# Substitutions in a nanobody against an HTH merR-type protein

The target was an HTH merR-type domain-containing protein from Actinomycetes.

Target sequence: MDARFFDISDDTPVYVISVAAQLSGLHPQTLRQYDRLGLVSPGRTAGRGRLYSTRDIVLLREVQRLSQEHGINLAGIKRILELETENMRLHEEVTRLRGELAMLRALVRYELPPA

Starting nanobody, numbered sequentially along the chain: EVQLVESGGGLVQPGGSLRLSCAASGFRFVLYAMSWVRQAPGKGLEWIGRIALLGDTNYNPSLKSLVTISRDNSKNTLYLQMNSLRAEDTATYYCARDKPTGGGYYSYGIDGLDYWGQGTTVTVSS

Folding the sequences together gives this model.
């Protein structure tokens, strides 16, 4: 694979709060509230204040959807997102360990001579 | 458990079109960029393209005129539209999730994909 394609990461903080509010469909005060609560915390740059990434904007939309469509309070939403992150991390670890186990089992079978 | 399930493969005549689907579960689909990859018989993996969280797409330049990637976040589904298919497009087509990279820039391609589907086979018969 020798082709390389470069772009700005979805995690690069690039949007000022007014643009992030427009793109997320939320009021800037809601964005400040979510930051204060640790739900969606944008990056900072010297002299510019809050800068939001593309992933932050999508997360803002998802928080609003959970709040409005499911009636879950903000503390509950924060806990759901934390648990989903931990669940994903655990599944990745299980997958890694299963791969290591499979590799080791193959090596033992391959490297052991018949008695 | 992260699952990606491709469907829509099959036999198609040269010049034909086909739309592949990838059903995603076990993660918040809307928060991830997604890619399509293919592997022709006896060949290596070929990255087809990527769709970002807000719908911006990037394609392998050699395939750009032949493919369109889209997503439906309400259905947790990724799509690959292929047109003007040729015998050389015969391959197993894989849906894959792009690994989050943090800030800055990152390169697209096979190396940035953390979960893969089982693949769906497309055969273009001449």

All structures and effects on binding were computed, and none was tested experimentally.

## Mutant 1

With Val30 to Ala and Gly104 to Tyr on the binder, predicted affinity decreased relative to the starting design. In CDR1, Val30 had rested against target Val58, whereas the smaller alanine met target Glu62. In CDR3, Tyr104 kept glycine's backbone hydrogen bonds to target Ser9 and Thr12 and added packing on Thr12. Losing the hydrophobic valine pairing may have outweighed that addition.

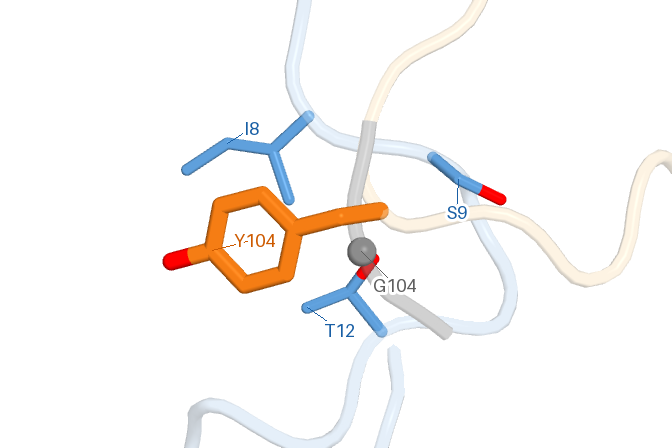
Gly104 to Tyr, with the old residue gray, the new one orange, and target Ile8, Ser9 and Thr12 blue. In every panel, a dashed line is a polar contact in that particular model; the text follows the consensus of the predictions, so the two can differ.

## Mutant 2

As for Leu53 to Ala, Gly103 to Leu and Ser107 to Pro, the binder was predicted to bind far worse. No reliable pose emerged. Leu53 in CDR2 had packed against target Asp10, Arg55 and Val58, a surface alanine probably could not cover. The other substitutions may have constrained the CDR3 backbone.

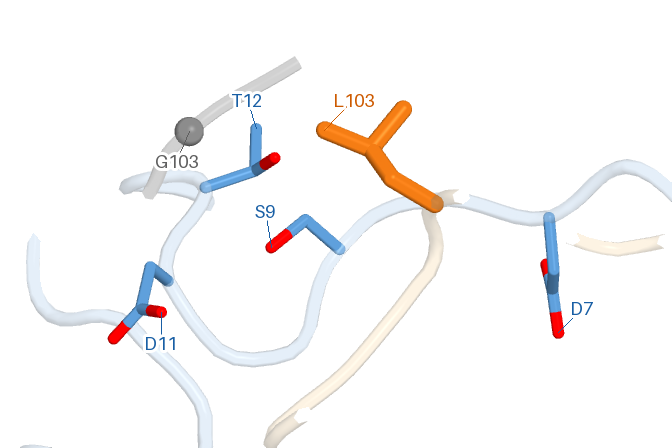
Gly103 to Leu, overlaid on the earlier pose, near target Ser9, Asp11 and Thr12.

## Mutant 3

With Leu31 to Phe and Tyr108 to Ser, the modeled grip was looser than before. The complex could not be placed with confidence. Binder Leu31 had fitted against target Val58 and Leu59, where a ring may be too bulky, and serine lacked the ring that Tyr108 had laid against target Phe5 and Asp7.

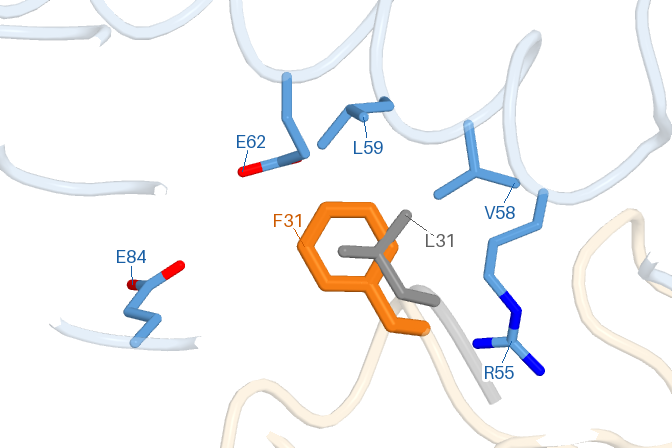
Leu31 to Phe beside target Arg55, Val58 and Leu59.

## Mutant 4

Arg50 to Lys and Tyr106 to Asn increased predicted affinity relative to the running best. Lys50 gave up a salt bridge to target Asp10. Asn106 kept the backbone pairing with target Asp7 and added a hydrogen bond to it, suggesting that a compact amide suited this polar loop. Both substitutions were carried forward.

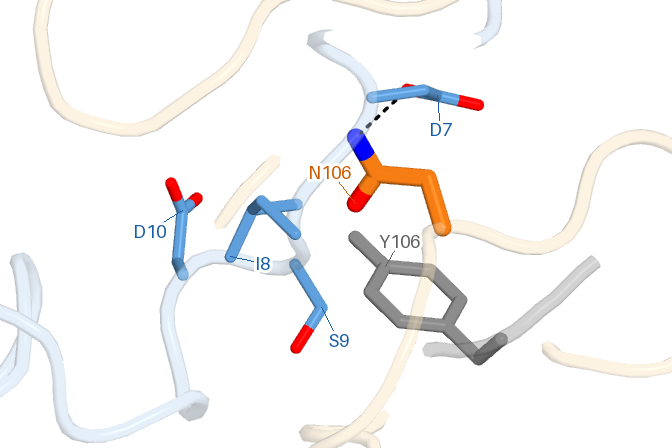
Tyr106 to Asn beside target Asp7 and Ser9.

## Mutant 5

After Pro100 to Asp and Gly102 to Ser, the binder was expected to bind far worse. Its placement was uncertain. Pro100 had leaned on target Arg55, and the Gly102 backbone had hydrogen-bonded to target Asp11. Although aspartate could pair with arginine, the loop shape allowed by proline and glycine may have mattered more.

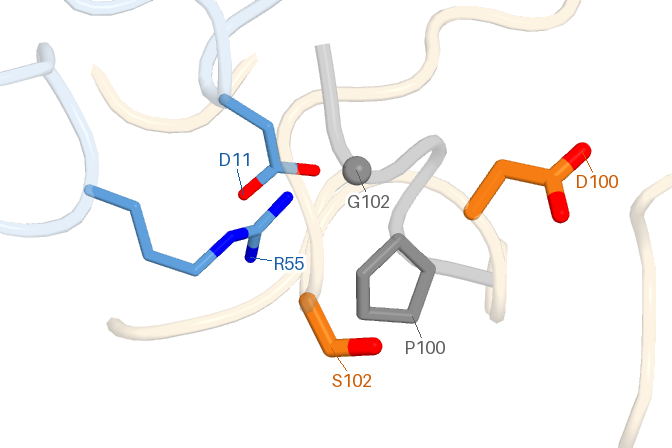
Pro100 to Asp and Gly102 to Ser, overlaid on the earlier pose, near target Asp11 and Arg55.

## Mutant 6

Leu31 to Gln and Pro100 to Ile left the predicted grip much looser. There was no dependable pose to inspect. Glutamine plausibly matched the hydrophobic target Val58 and Leu59 poorly, while isoleucine lacked proline's backbone restraint beside target Arg55.

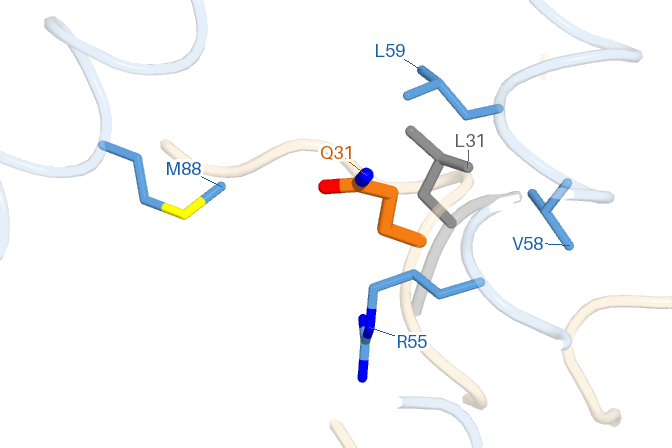
Leu31 to Gln beside target Arg55, Val58 and Leu59.

## Mutant 7

With Phe27 to Ile and Arg28 to Glu, computed affinity fell far below the running best. The binding geometry was unresolved. Phe27 had only grazed target Met88, but Arg28 had formed salt bridges with target Glu62 and Glu84. Reversing its charge probably introduced repulsion, despite target Arg65 nearby.

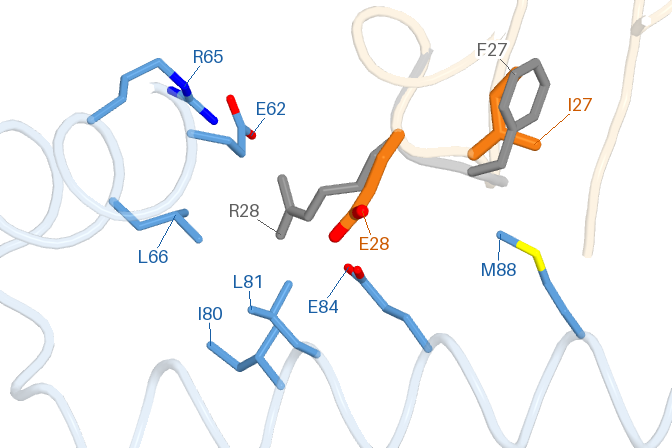
Phe27 to Ile and Arg28 to Glu, overlaid on the earlier pose, near target Glu62, Glu84 and Met88.

## Mutant 8

As for Arg28 to His, Tyr32 to Val and Gly104 to Tyr, modeled binding ended up far worse. No convincing complex formed. Histidine, shorter and mostly neutral, was unlikely to preserve the bridges to target Glu62 and Glu84. Tyr32 had made only marginal contact, and replacing Gly104 may have strained the backbone beside target Ser9.

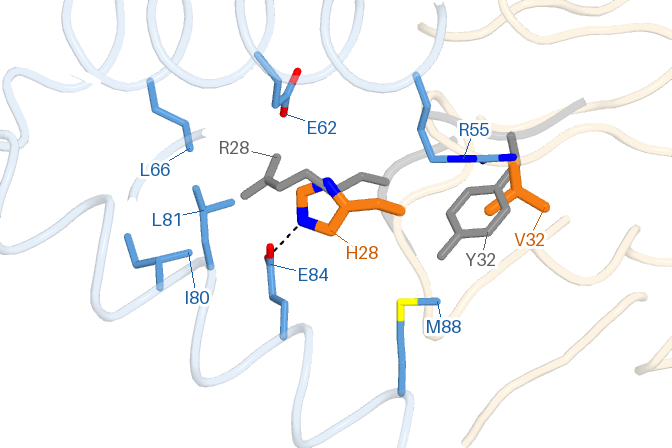
Arg28 to His and Tyr32 to Val near target Arg55, Glu62, Glu84 and Met88.

## Mutant 9

With Pro100 to Trp and Gly104 to His, the expected grip was far looser. The pose was unreliable. Larger side chains may have distorted the CDR3 stretch that had touched target Arg55 and hydrogen-bonded to target Ser9 and Thr12.

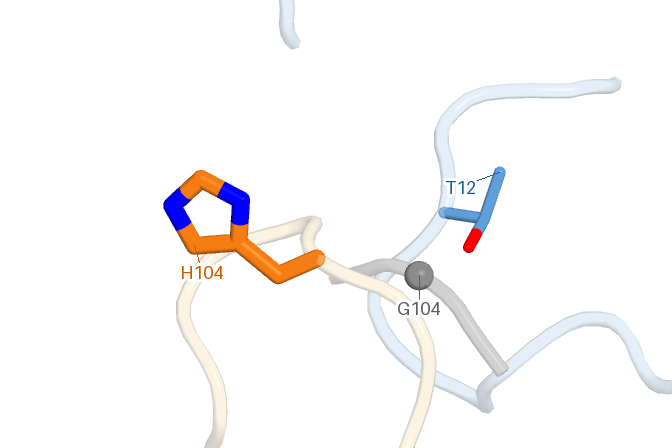
Gly104 to His beside target Thr12.

## Mutant 10

Arg97 to Ser, Ser107 to Arg and Tyr115 to Asn raised predicted affinity above the running best. Tyr115 had only brushed target His91 and Glu92, whereas Asn115 packed against His91 and hydrogen-bonded to it. Positions 97 and 107 made little or no contact before or after. Binder Val2 and Phe27 gained packing on target His91 and Met88, respectively, so smaller neighbors perhaps let this helix settle closer. All three substitutions were kept.

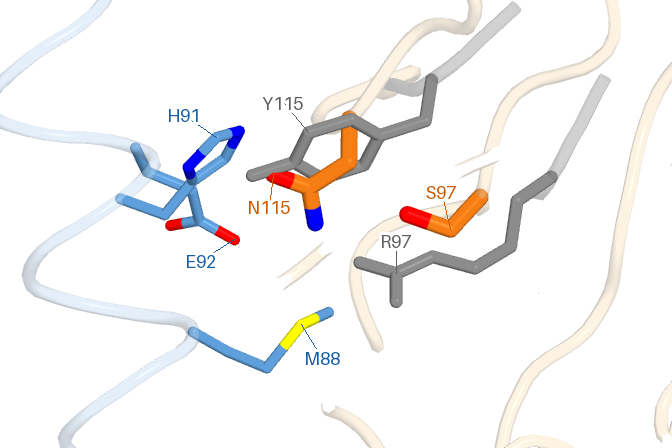
Arg97 to Ser and Tyr115 to Asn beside target Met88, His91 and Glu92.

## Mutant 11

After Arg28 to Thr, Ser97 to Gly and Tyr105 to Phe, the binder was predicted to bind far worse. Thr28 hydrogen-bonded to target Glu84 but lost arginine's salt bridges, a likely cost. Gly97 had no steady contact, and Phe105 still lay against target Ile8. A new bridge from binder Lys99 to target Glu92 apparently did not compensate.

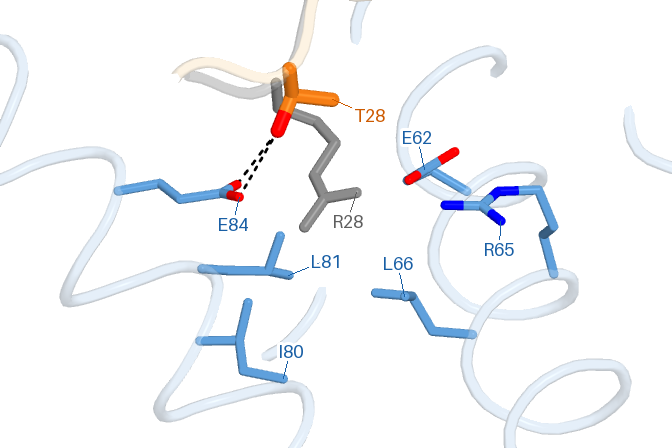
Arg28 to Thr beside target Glu62, Arg65 and Glu84.

## Mutant 12

Gly103 to Leu and Asn106 to Tyr loosened the computed grip. Leu103 retained a backbone hydrogen bond to target Ser9. Tyr106 engaged target Ser9 and Asp10 but lost the hydrogen bonds to target Asp7, consistent with asparagine being the better fit there.

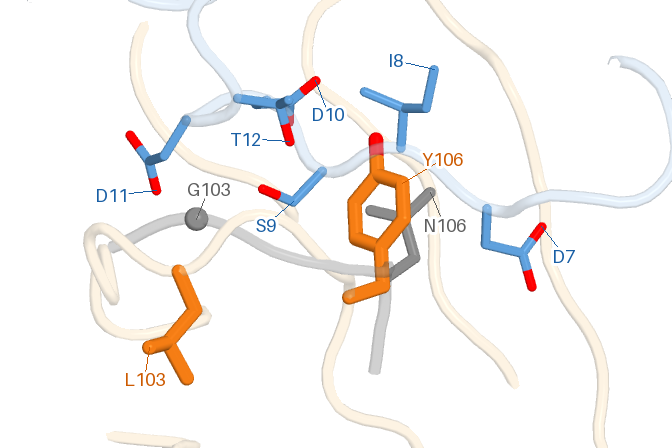
Gly103 to Leu and Asn106 to Tyr along target Asp7 through Thr12.

## Mutant 13

With Tyr32 to Phe, Pro100 to Leu and Asn106 to Arg, predicted affinity decreased relative to the running best. Phe32 and Leu100 preserved packing on target Met88 and Arg55, respectively. Arg106 kept only the backbone pairing with target Asp7. Losing asparagine's side-chain bond or proline's rigidity may have outweighed gains elsewhere, including a salt bridge from binder Lys50 to that aspartate.

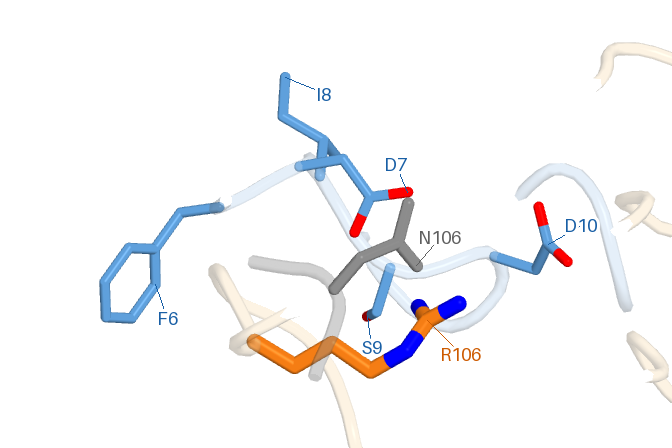
Asn106 to Arg along target Phe6 through Asp10.

## Mutant 14

As for Lys50 to Arg and Asn115 to Tyr, modeled binding ended up worse. Arg50 regained its bridge to target Asp10, but binder Leu53, Thr101 and Gly103 lost hydrogen bonds to the same loop. Tyr115 packed against target His91 and Glu92 without asparagine's hydrogen bond. Either reversion could have been responsible.

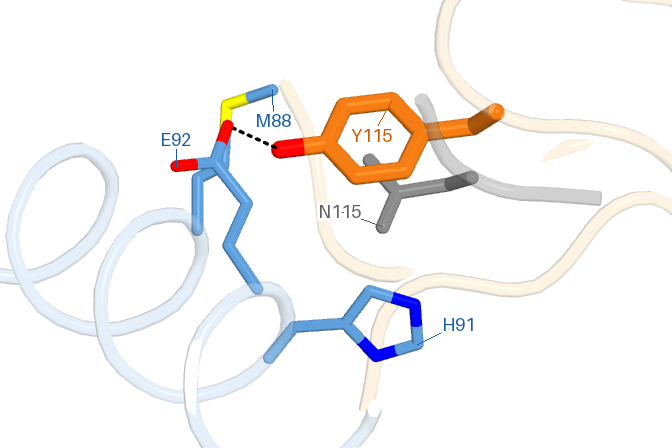
Asn115 to Tyr beside target Met88, His91 and Glu92.

## Mutant 15

With Tyr32 to Arg and Leu53 to Trp, the predicted grip was far looser. No trustworthy pose was found. Arginine put a charge where Tyr32 had come to rest on target Met88, and tryptophan may have overfilled leucine's space among target Asp10, Arg55 and Val58.

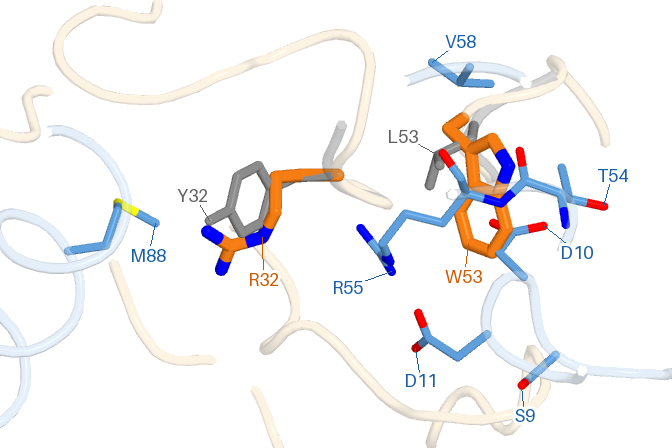
Tyr32 to Arg and Leu53 to Trp, overlaid on the earlier pose, near target Asp10, Arg55, Val58 and Met88.

## Mutant 16

Ser97 to Val and Asn115 to Ser increased computed affinity over the running best. Val97 packed against target Met88, which serine had scarcely reached. Ser115 lost the hydrogen bond to target His91, so the added hydrophobic contact plausibly more than repaid it, though neither substitution was tried alone. Both were carried forward.

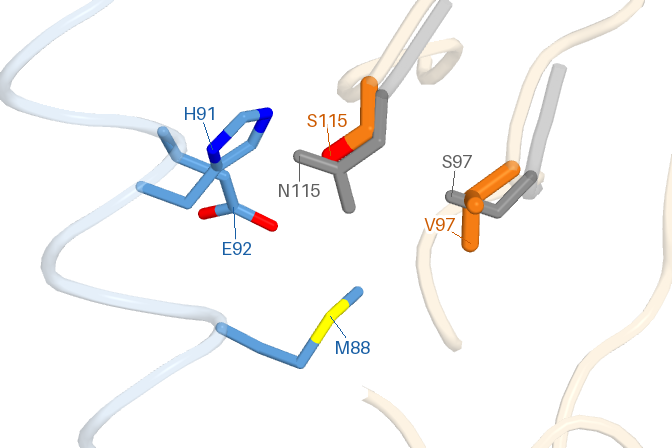
Ser97 to Val and Asn115 to Ser beside target Met88, His91 and Glu92.

## Mutant 17

After Leu31 to Lys and Leu53 to Tyr, the binder was expected to bind far worse. Its position could not be established. Both leucines had packed around target Val58, a patch probably ill suited to a charge or a bulkier ring.

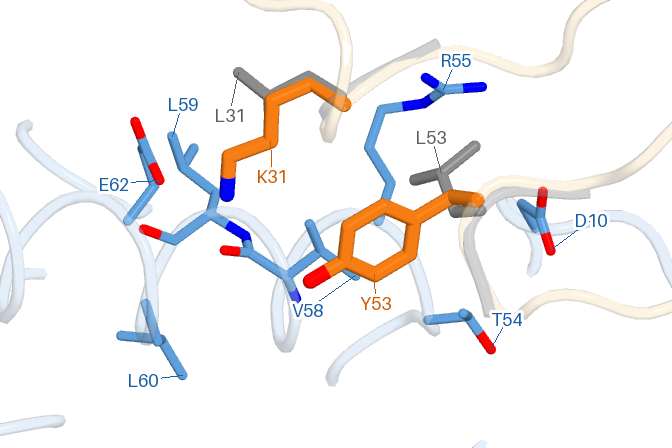
Leu31 to Lys and Leu53 to Tyr, overlaid on the earlier pose, near target Arg55, Val58 and Leu59.

## The final design and the target's preferences

Mutant 16 was the best overall, with a confidently modeled interface and far better predicted binding than the start. Its net substitutions were Arg50 to Lys, Arg97 to Val, Tyr106 to Asn, Ser107 to Arg and Tyr115 to Ser.

Final sequence: EVQLVESGGGLVQPGGSLRLSCAASGFRFVLYAMSWVRQAPGKGLEWIGKIALLGDTNYNPSLKSLVTISRDNSKNTLYLQMNSLRAEDTATYYCAVDKPTGGGYNRYGIDGLDSWGQGTTVTVSS

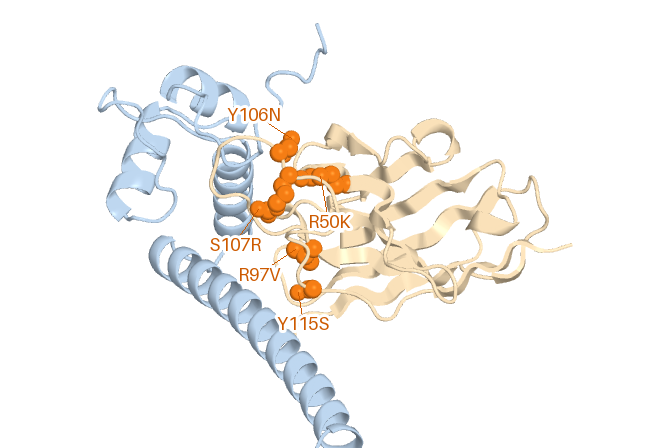
The final complex, with the target pale blue, the binder pale orange and side chains changed from the start as orange spheres.

Because every mutant combined substitutions, preferences at single positions remained inferences. Along the target's helices, the predictions favored a long cation at binder position 28 for target Glu62 and Glu84, and leucines at 31 and 53 around target Val58. They also favored nonpolar packing on target Met88 from binder Phe27, Tyr32 and Val97, with a small polar residue at 115.

Along the target loop from Asp7 to Thr12, they favored hydrogen bonds from a CDR3 containing Pro100, Thr101, glycines at 102 to 104, and Asn106. They disfavored adding bulk to those glycines, replacing the proline or either leucine, removing the charge at 28, and gaining a salt bridge at the expense of the loop's hydrogen bonds.